The starting design is a 72-residue minibinder that lays two helices against its target, a bacterial ABC transporter ATP-binding protein. All structures here are computed rather than measured, and each effect on binding is a model's estimate.

Target sequence: MSFARREQEQTVLENLDLDITPGSFVTLLGPSGCGKSTLLKILGGILEPTEGTVRIGGQPAADAVKDRVIGLVPQRPALLPWKSALQNASMLRQLAADERAAEAAPAARRALELVGLAAAEDKLPHELSGGMAQRVSIARALAMDPAILLMDEPFGALDAITRDEMNLKLAEIWATTGKTVVFVTHSISEAVFLSDTVHVMGLDRGRFLETLDVALPRPRTREVLDDPVFTEYTGRLRGHLEPKATV

Starting design: MSSDRVKGLKSILREFVDYLRGDPQLLKRFLYQFNDEVIEYLDEIDDDDDDDDRDDISSLLQKYIEKAKKKQ

Here is the predicted structure of the unmutated complex.
Amino acid sequence: MSFARREQEQTVLENLDLDITPGSFVTLLGPSGCGKSTLLKILGGILEPTEGTVRIGGQPAADAVKDRVIGLVPQRPALLPWKSALQNASMLRQLAADERAAEAAPAARRALELVGLAAAEDKLPHELSGGMAQRVSIARALAMDPAILLMDEPFGALDAITRDEMNLKLAEIWATTGKTVVFVTHSISEAVFLSDTVHVMGLDRGRFLETLDVALPRPRTREVLDDPVFTEYTGRLRGHLEPKATV
Amino acid sequence: MSSDRVKGLKSILREFVDYLRGDPQLLKRFLYQFNDEVIEYLDEIDDDDDDDDRDDISSLLQKYIEKAKKKQ
């Protein structure tokens, strides 16, 4: 797949093949500028590839978008500042204006409960911490009941302690909902902690440098961080992301 | 000139429209239903009553409305 028309994004992706098993947690790991966000947008039907195809459930991505199979969690929460957490979480389903619109508030409340924000539904975005704002963004996507969640560095702006809490929460949400997740990050520890599969992207030509199947037990809890296999995987992946030091 | 809050609103609107861009029907409904709410909120946060900020946001919203009509 070639993305020559994406020159203004300063990334060129060529000859990538990616198959994602339903219900799995898959991470695209790479440095800034490697094209991971562009690939995520193509998978979500937001950008059209210059060449190649995207199929979701045997259908083109555009048809999956029309069927609202795909939920996107953007890098910044993009919450409307005059709307409460509940209003932000329910608005996409309300805007859909189909037979499910009457369930917009109940679906949003269930999604907010799932992300641990049931008590905060009346709060405005300026009353939310960065971690809470990201939880509202996740709830907004979940309220549409998508089969697939696409997440674009959703925890990148959070401090280390809050990011660790969000990783634990996301692992719990995934285990409870069984959604297919495609997660974009530059954090090696997030990739290994959350994923079934990690695809490593480099800056050169957009090829996957490695595909790692993560053989760590589920559920993913803090005890995983003490598993020697976790350290083995993070060390292995770090070798791809550090500046190349060849002999 | 423009406040940091107005810059924040413009950034959020661009990100939210990009978020909806994959679903033209939702984007269209958002732009038609919420345009007045955006302007009302801008008037609440713009302490210096800067007409340039109001015109910039109105032009941004009109641009997105025109794009949404073409994707029909």

On the binder's first helix, Ile12 rests on target Ala78, Glu15 forms a salt bridge with target Arg76, Phe16 meets target Leu80 and Met91, and Tyr19 hydrogen-bonds to the backbone of target Leu72. In the following loop, Asp23 pairs with target Arg68. The second helix gathers Leu26, Arg29, Phe30 and Phe34 around target Leu95, then brings Glu37, Val38 and Tyr41 against target Trp82. This design is the current lead until a variant outranks it.

## Variant 1: Tyr19, Gly22 and Phe30

The edits are Tyr19 to Arg, Gly22 to Leu and Phe30 to Ile. Besides its hydrogen bond, Tyr19 lies against target Leu72, Pro74 and Leu92. Gly22, in the loop, grazes target Gly45, Ile46 and Val65, while Phe30 covers target Leu80, Met91 and Leu95.

The variant is far less likely to bind, by the model, which cannot place it reliably. Arginine brings charge to a nonpolar patch, leucine may crowd the loop, and isoleucine has less reach than phenylalanine. Any of these could be responsible.

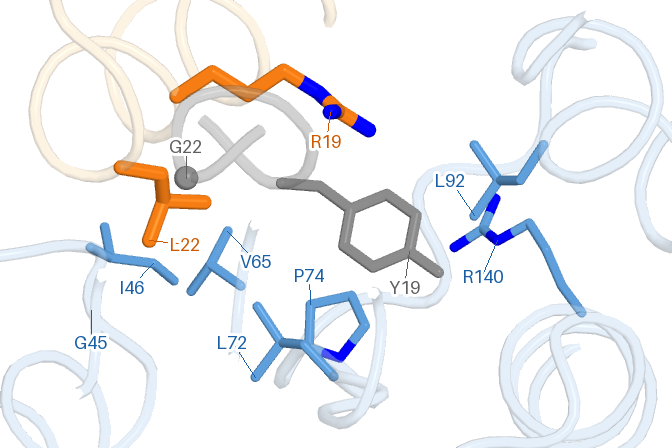
Tyr19 to Arg and Gly22 to Leu are laid onto the earlier pose, with old side chains in gray, new ones in orange and target residues, including Ile46, Leu72 and Leu92, in blue. These views use one predicted model apiece and draw its polar contacts as dashes; the text follows the consensus of the predictions, so the two can differ.

## Variant 2: Glu15, Tyr19 and Tyr41

This variant changes Glu15 to Gln, Tyr19 to Leu and Tyr41 to Ile. Glu15 pairs with target Arg76, Tyr19 bonds to target Leu72, and Tyr41 leans on target Pro81 and Trp82.

The predicted effect is strongly negative, and no dependable binding arrangement emerges. Losing the two aromatic rings plausibly costs surface contact at separate parts of the site, though their effects cannot be separated from that of the lost charge.

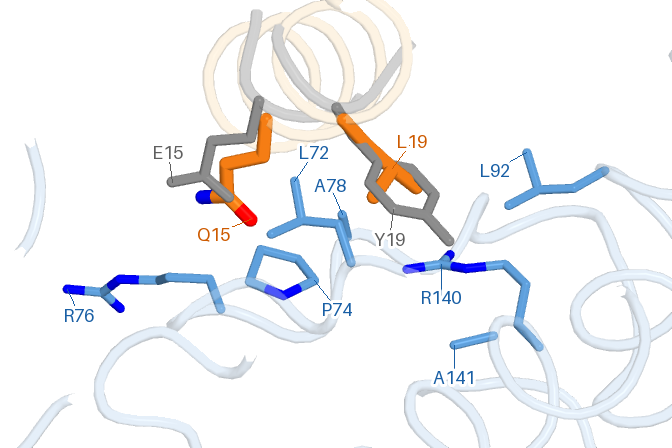
Tyr19 to Leu and Glu15 to Gln are shown with target Leu72, Pro74, Arg76 and Leu92.

## Variant 3: Asp23, Leu26 and Gln33

Here the edits are Asp23 to Glu, Leu26 to Phe and Gln33 to His. Asp23 makes the salt bridge to target Arg68, Leu26 nestles among target Arg68, Leu95 and Ala96, and Gln33 just brushes target Leu95.

This design is predicted to bind much more weakly, and its position on the target is uncertain. The first two edits preserve chemical character but add length or bulk, which a close-fitting site may not accept. The histidine could also contribute.

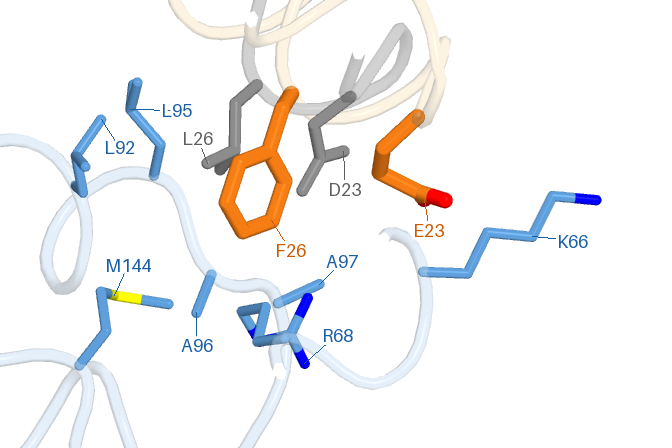
Leu26 to Phe and Asp23 to Glu appear beside target Arg68, Leu95 and Ala96.

## Variant 4: Arg29

The only edit is Arg29 to Asp. Arg29, on the second helix, hydrogen-bonds to the backbone of target Leu95 and lies along that residue and target Ala97.

By the model, binding becomes far less likely, with no settled fit. Arginine is long and can donate hydrogen bonds to a backbone carbonyl. Aspartate is short and negatively charged, so it probably loses both the bond and the surface contact.

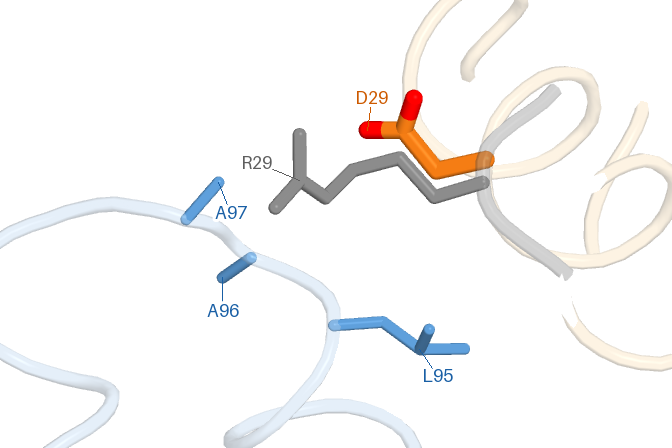
Arg29 to Asp is shown near target Leu95, Ala96 and Ala97.

## Variant 5: Val38

This variant changes Val38 to Ser. The valine sits on the second helix, against target Trp82.

The predicted effect is positive, and the variant becomes the current lead. Ser38 still meets target Trp82, but contacts shift elsewhere. Binder Leu9 gains target Trp82, Glu15 gains target Ala78, and Leu20 gains target Leu92. Meanwhile Leu26 loses target Arg68, Phe30 loses target Leu80, and Phe34 loses target Lys83. A smaller, unbranched side chain may let the helices settle differently around the tryptophan, bringing more of the first helix into play. Ser38 is carried into all later variants.

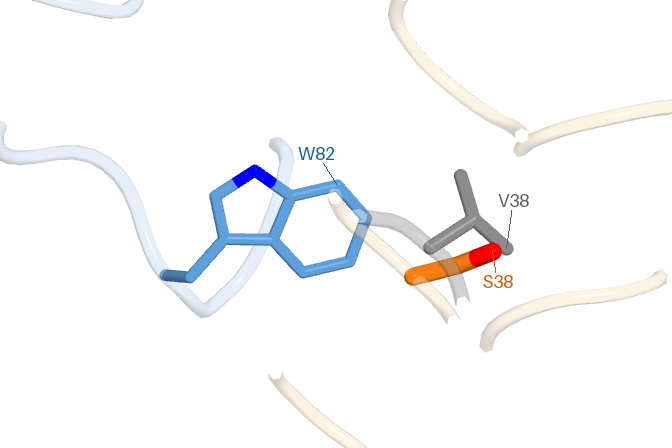
Val38 to Ser is shown next to target Trp82.

## Variant 6: Leu9, Tyr19 and Phe30

The edits are Leu9 to Asn, Tyr19 to Ile and Phe30 to Ile. In the current lead, Leu9 rests on target Pro81 and Trp82, Tyr19 bonds to target Leu72 and touches target Leu92, and Phe30 meets target Met91 and Leu95.

Predicted binding is much weaker, and the model finds no convincing placement. Asparagine is a polar substitute on a nonpolar surface, and neither isoleucine reproduces the ring it replaces. The loss may reflect any or all of these changes.

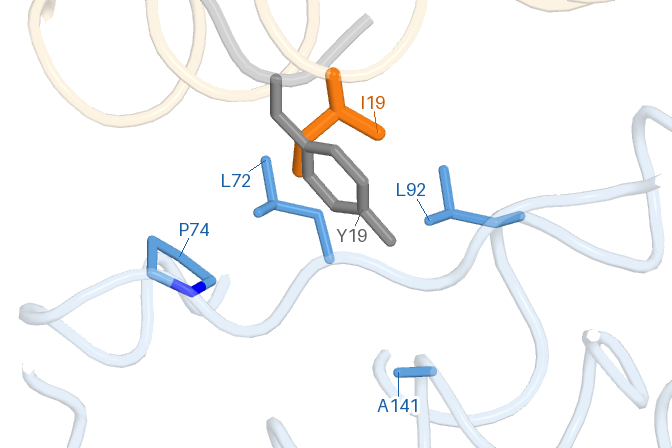
Tyr19 to Ile is drawn with target Leu72, Pro74 and Leu92.

## Variant 7: Phe16

The single edit is Phe16 to Pro. From within the first helix, Phe16 now contacts target Ala78, Met91, Leu92 and Arg140.

The model rates this variant far less likely to bind and leaves its placement unresolved. Proline lacks the backbone NH needed for helical hydrogen bonding, so it may distort the helix that presents the neighboring contacts. The result therefore says little about whether phenylalanine itself is needed.

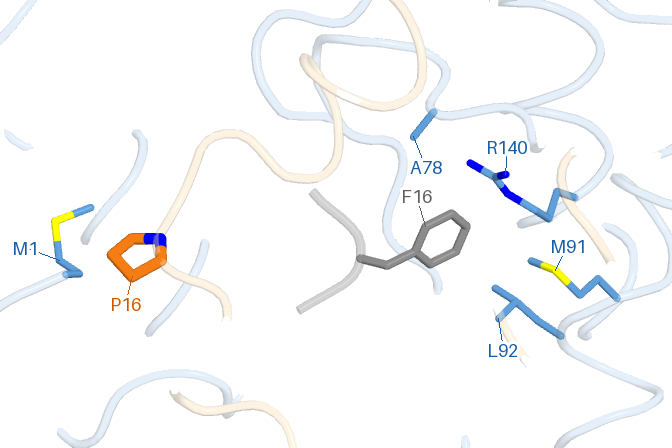
Phe16 to Pro is laid onto the earlier pose near target Ala78, Met91, Leu92 and Arg140.

## Variant 8: Glu15, Arg21 and Glu37

This variant combines Glu15 to Ala, Arg21 to Asn and Glu37 to Met. Glu15 touches target Ala78, and Arg21 touches target Ile46. Glu37 lies against target Trp82, hydrogen-bonds to it, and forms a salt bridge with target Lys83.

The predicted effect is negative, so the current lead stands. Ala15 and Asn21 only skim their former partners. Met37 keeps contact with target Trp82 but makes neither polar interaction. Those lost bonds are a plausible cause, although the shorter side chains on the first helix may share the blame.

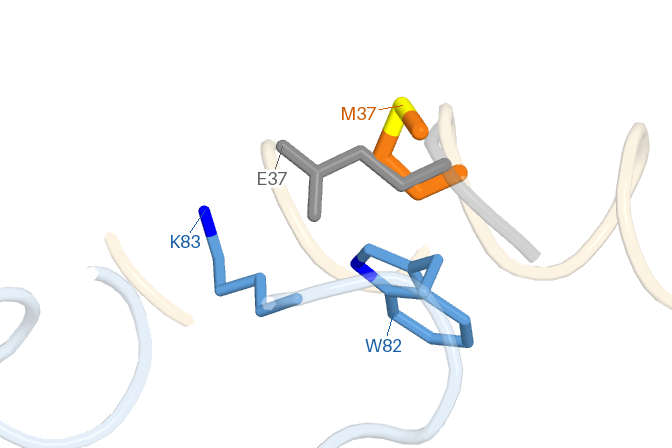
Glu37 to Met is shown beside target Trp82 and Lys83.

## Variant 9: Leu26, Arg29 and Tyr41

The edits are Leu26 to Met, Arg29 to Glu and Tyr41 to Met. Leu26 rests on target Leu95. Arg29 bonds to the backbone of target Leu95 and Ala96, despite lying near the like charge of target Arg68. Tyr41 covers target Pro81 and Trp82.

The variant is predicted to bind far more weakly, without a reliable docked structure. Glutamate might seem a better neighbor for target Arg68, but like aspartate it cannot donate arginine's hydrogen bonds. The two methionines may add to the loss.

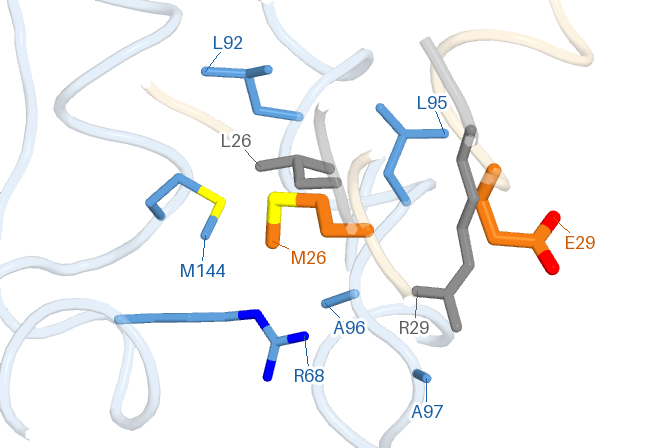
Leu26 to Met and Arg29 to Glu appear with target Arg68, Leu95, Ala96 and Ala97.

## Variant 10: Leu9, Ile12 and Leu26

Here the edits are Leu9 to Glu, Ile12 to Ala and Leu26 to Phe. Their present target partners are Pro81 and Trp82 for the first, Ala78 for the second, and Leu95 for the third.

The predicted effect is large and negative, and the model cannot settle on a complex. Three nonpolar contacts are altered at once, by adding charge, removing bulk and adding bulk. Each is a plausible cause, and none is isolated.

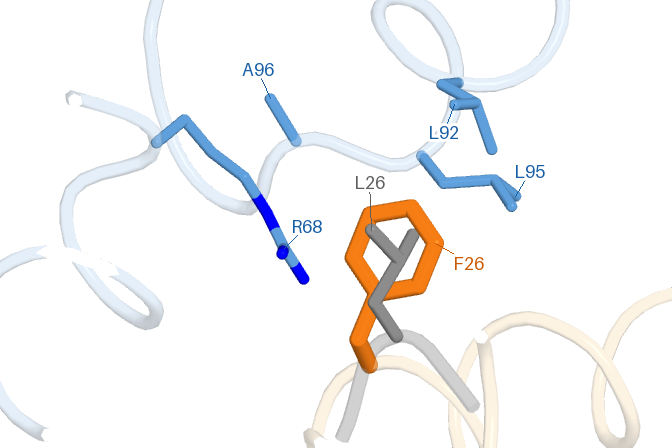
Leu26 to Phe is shown among target Arg68, Leu92, Leu95 and Ala96.

## Variant 11: Asp49

This variant changes Asp49 to Ile. The aspartate lies in a binder loop and has no consistent contact with the target.

Predicted binding is essentially unchanged, and the edit is not kept. Ile49 also stays clear of the target, although binder Arg29 loses its contact with target Ala97. A nonpolar side chain presumably offers little when there is no surface for it to cover.

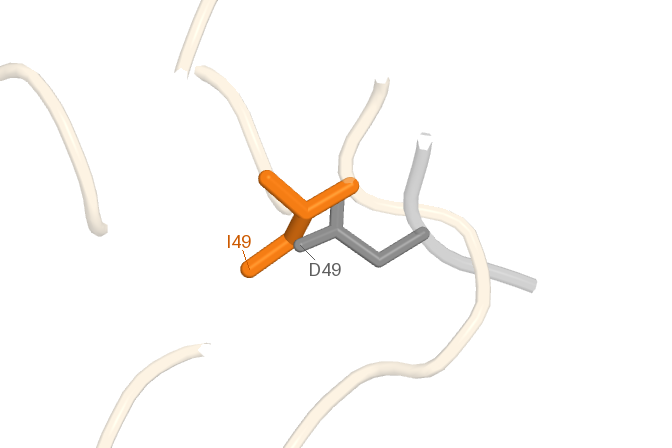
Asp49 to Ile is shown with no target residue close enough to draw.

## Variant 12: Leu9

The only edit is Leu9 to Lys, at the first-helix position that lies against target Pro81 and Trp82.

The variant is much less likely to bind, by the model, and has no well-defined position on the target. Lysine probably fails to replace leucine's compact, nonpolar contact with the two rings. This fits the earlier variants carrying asparagine or glutamate here, and shows that an edit at this position alone can undo the predicted interface.

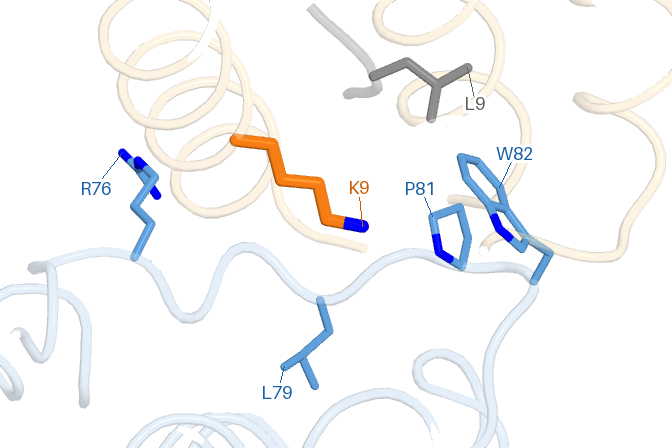
Leu9 to Lys is laid onto the earlier pose beside target Pro81 and Trp82.

## Variant 13: Leu26

This variant changes Leu26 to Pro. The leucine sits early in the second helix, against target Leu95.

Much weaker binding is predicted, with no trustworthy arrangement of the two chains. Proline shortens the side chain and constrains the backbone, so it could spoil either the leucine-to-leucine contact or the local shape of the helix.

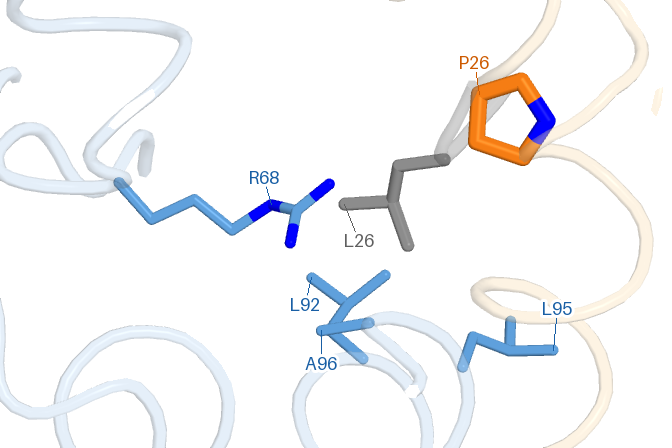
Leu26 to Pro is laid onto the earlier pose near target Leu92, Leu95 and Ala96.

## Variant 14: Glu15, Phe16 and Lys28

The edits are Glu15 to Thr, Phe16 to His and Lys28 to Leu. Glu15 touches target Ala78, Phe16 contacts target Ala78, Met91, Leu92 and Arg140, and Lys28 has no regular target partner.

This variant is predicted to bind more tightly and becomes the current lead, with all three edits carried forward. Thr15 meets target Pro74 as well as Ala78, a small nonpolar patch that may suit its methyl group. His16 makes only glancing contact with target Ala78, Met91 and Arg140, and Leu28 remains off the interface. The contacts do not fully explain the gain, and no single edit can be credited. The tolerance of histidine does suggest that proline's problem at position 16 lies in the backbone.

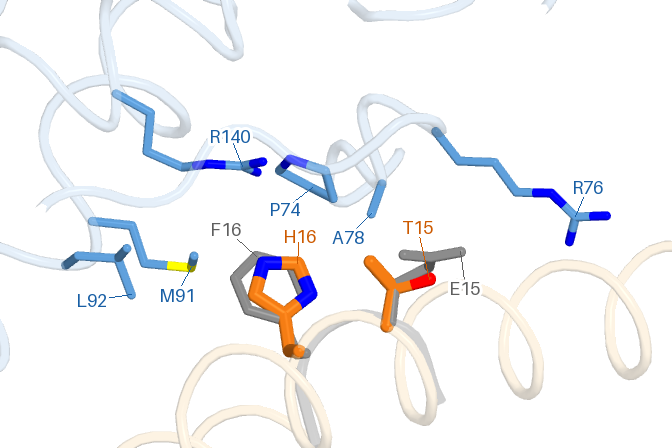
Phe16 to His and Glu15 to Thr are shown with target Pro74, Ala78, Met91 and Arg140.

## Variant 15: Asp18, Leu26 and Arg29

This variant combines Asp18 to Thr, Leu26 to Ser and Arg29 to Lys. Asp18 forms a salt bridge with target Lys41. Leu26 and Arg29 both lie against target Leu95, and the arginine also bonds to its backbone.

The predicted effect is strongly negative, leaving the binder without a clear placement. Threonine removes a charge pair, serine gives up nonpolar surface, and lysine keeps arginine's charge but lacks its flat, hydrogen-bonding end group. Their separate costs are unknown.

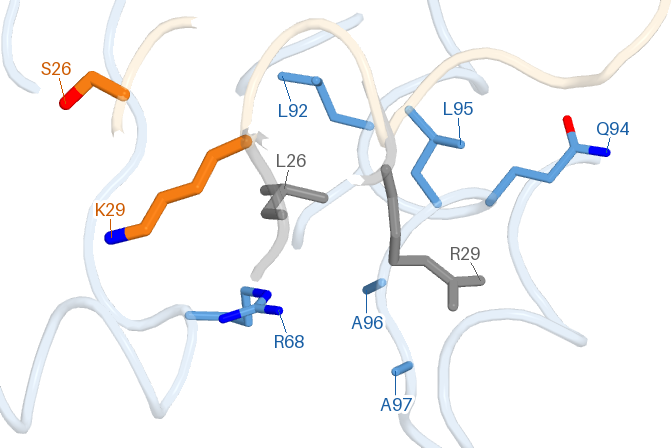
Leu26 to Ser and Arg29 to Lys are laid onto the earlier pose near target Leu95, Ala96 and Ala97.

## Variant 16: Arg54

The edit is Arg54 to Phe, on the binder's third helix, where the arginine makes no lasting target contact.

By the model, the variant is far less likely to bind, and no credible complex results. Interface contacts do not explain this. The arginine might support the binder's own fold, perhaps by pairing with the many acidic residues nearby.

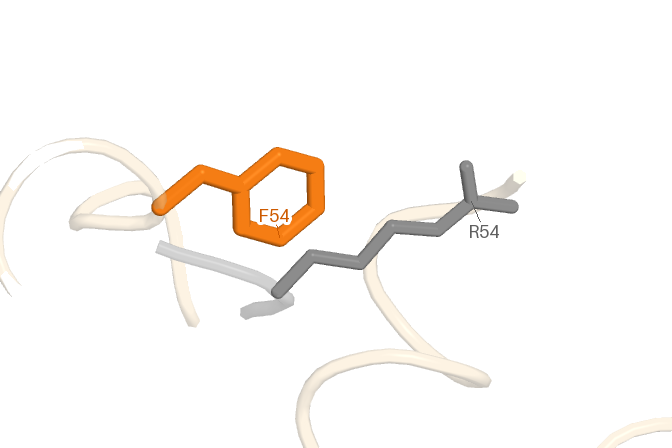
Arg54 to Phe is laid onto the earlier pose, with no target residue close enough to draw.

## The final design

The best design overall is variant 14, which carries Glu15 to Thr, Phe16 to His, Lys28 to Leu and Val38 to Ser. It is far more likely to bind than the starting design, by the model, and its interface is predicted with confidence.

Final design: MSSDRVKGLKSILRTHVDYLRGDPQLLLRFLYQFNDESIEYLDEIDDDDDDDDRDDISSLLQKYIEKAKKKQ

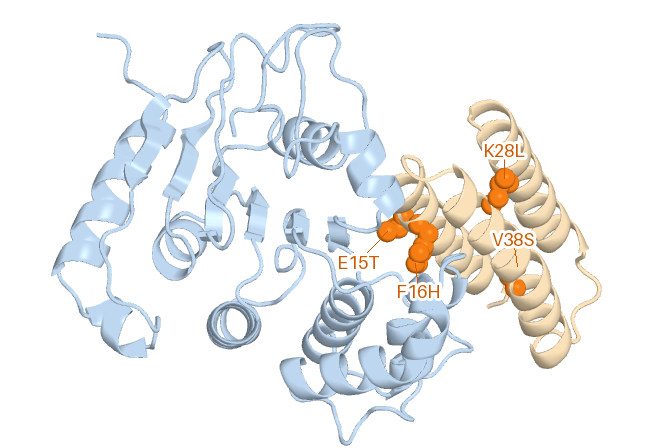
The final complex shows the target in pale blue, the binder in pale orange and the side chains that differ from the start as orange spheres.

## What this target wants from a binder

The predictions favor close coverage of two patches. Around target Pro81 and Trp82, they favor nonpolar Leu9, aromatic Phe34 and Tyr41, a small serine at binder position 38, and Glu37 bonding to target Trp82 and Lys83. Around target Leu95, they favor Leu26, Phe30 and an arginine at position 29 that reaches the target backbone. Edits made alone support the choices at positions 9, 26, 29 and 38, while the others rest on contacts or combined edits.

Along the first helix, the preferred design sets Ile12 and Thr15 against target Ala78, Tyr19 against target Leu72, and Leu20 against target Leu92, with histidine accepted at position 16. Polar partners complete the interface: binder Ser11 with target Arg76, Asp18 with target Lys41, and Asp23 with target Arg68.

The predictions disfavor proline in the contacting helices, charge at position 9 and an acidic residue at position 29. Every variant replacing binder Tyr19, Leu26, Phe30 or Tyr41 also fares poorly, though mostly alongside other edits. Away from the interface, the two hydrophobic substitutions tested alone bring no predicted gain, and phenylalanine in place of Arg54 is strongly disfavored.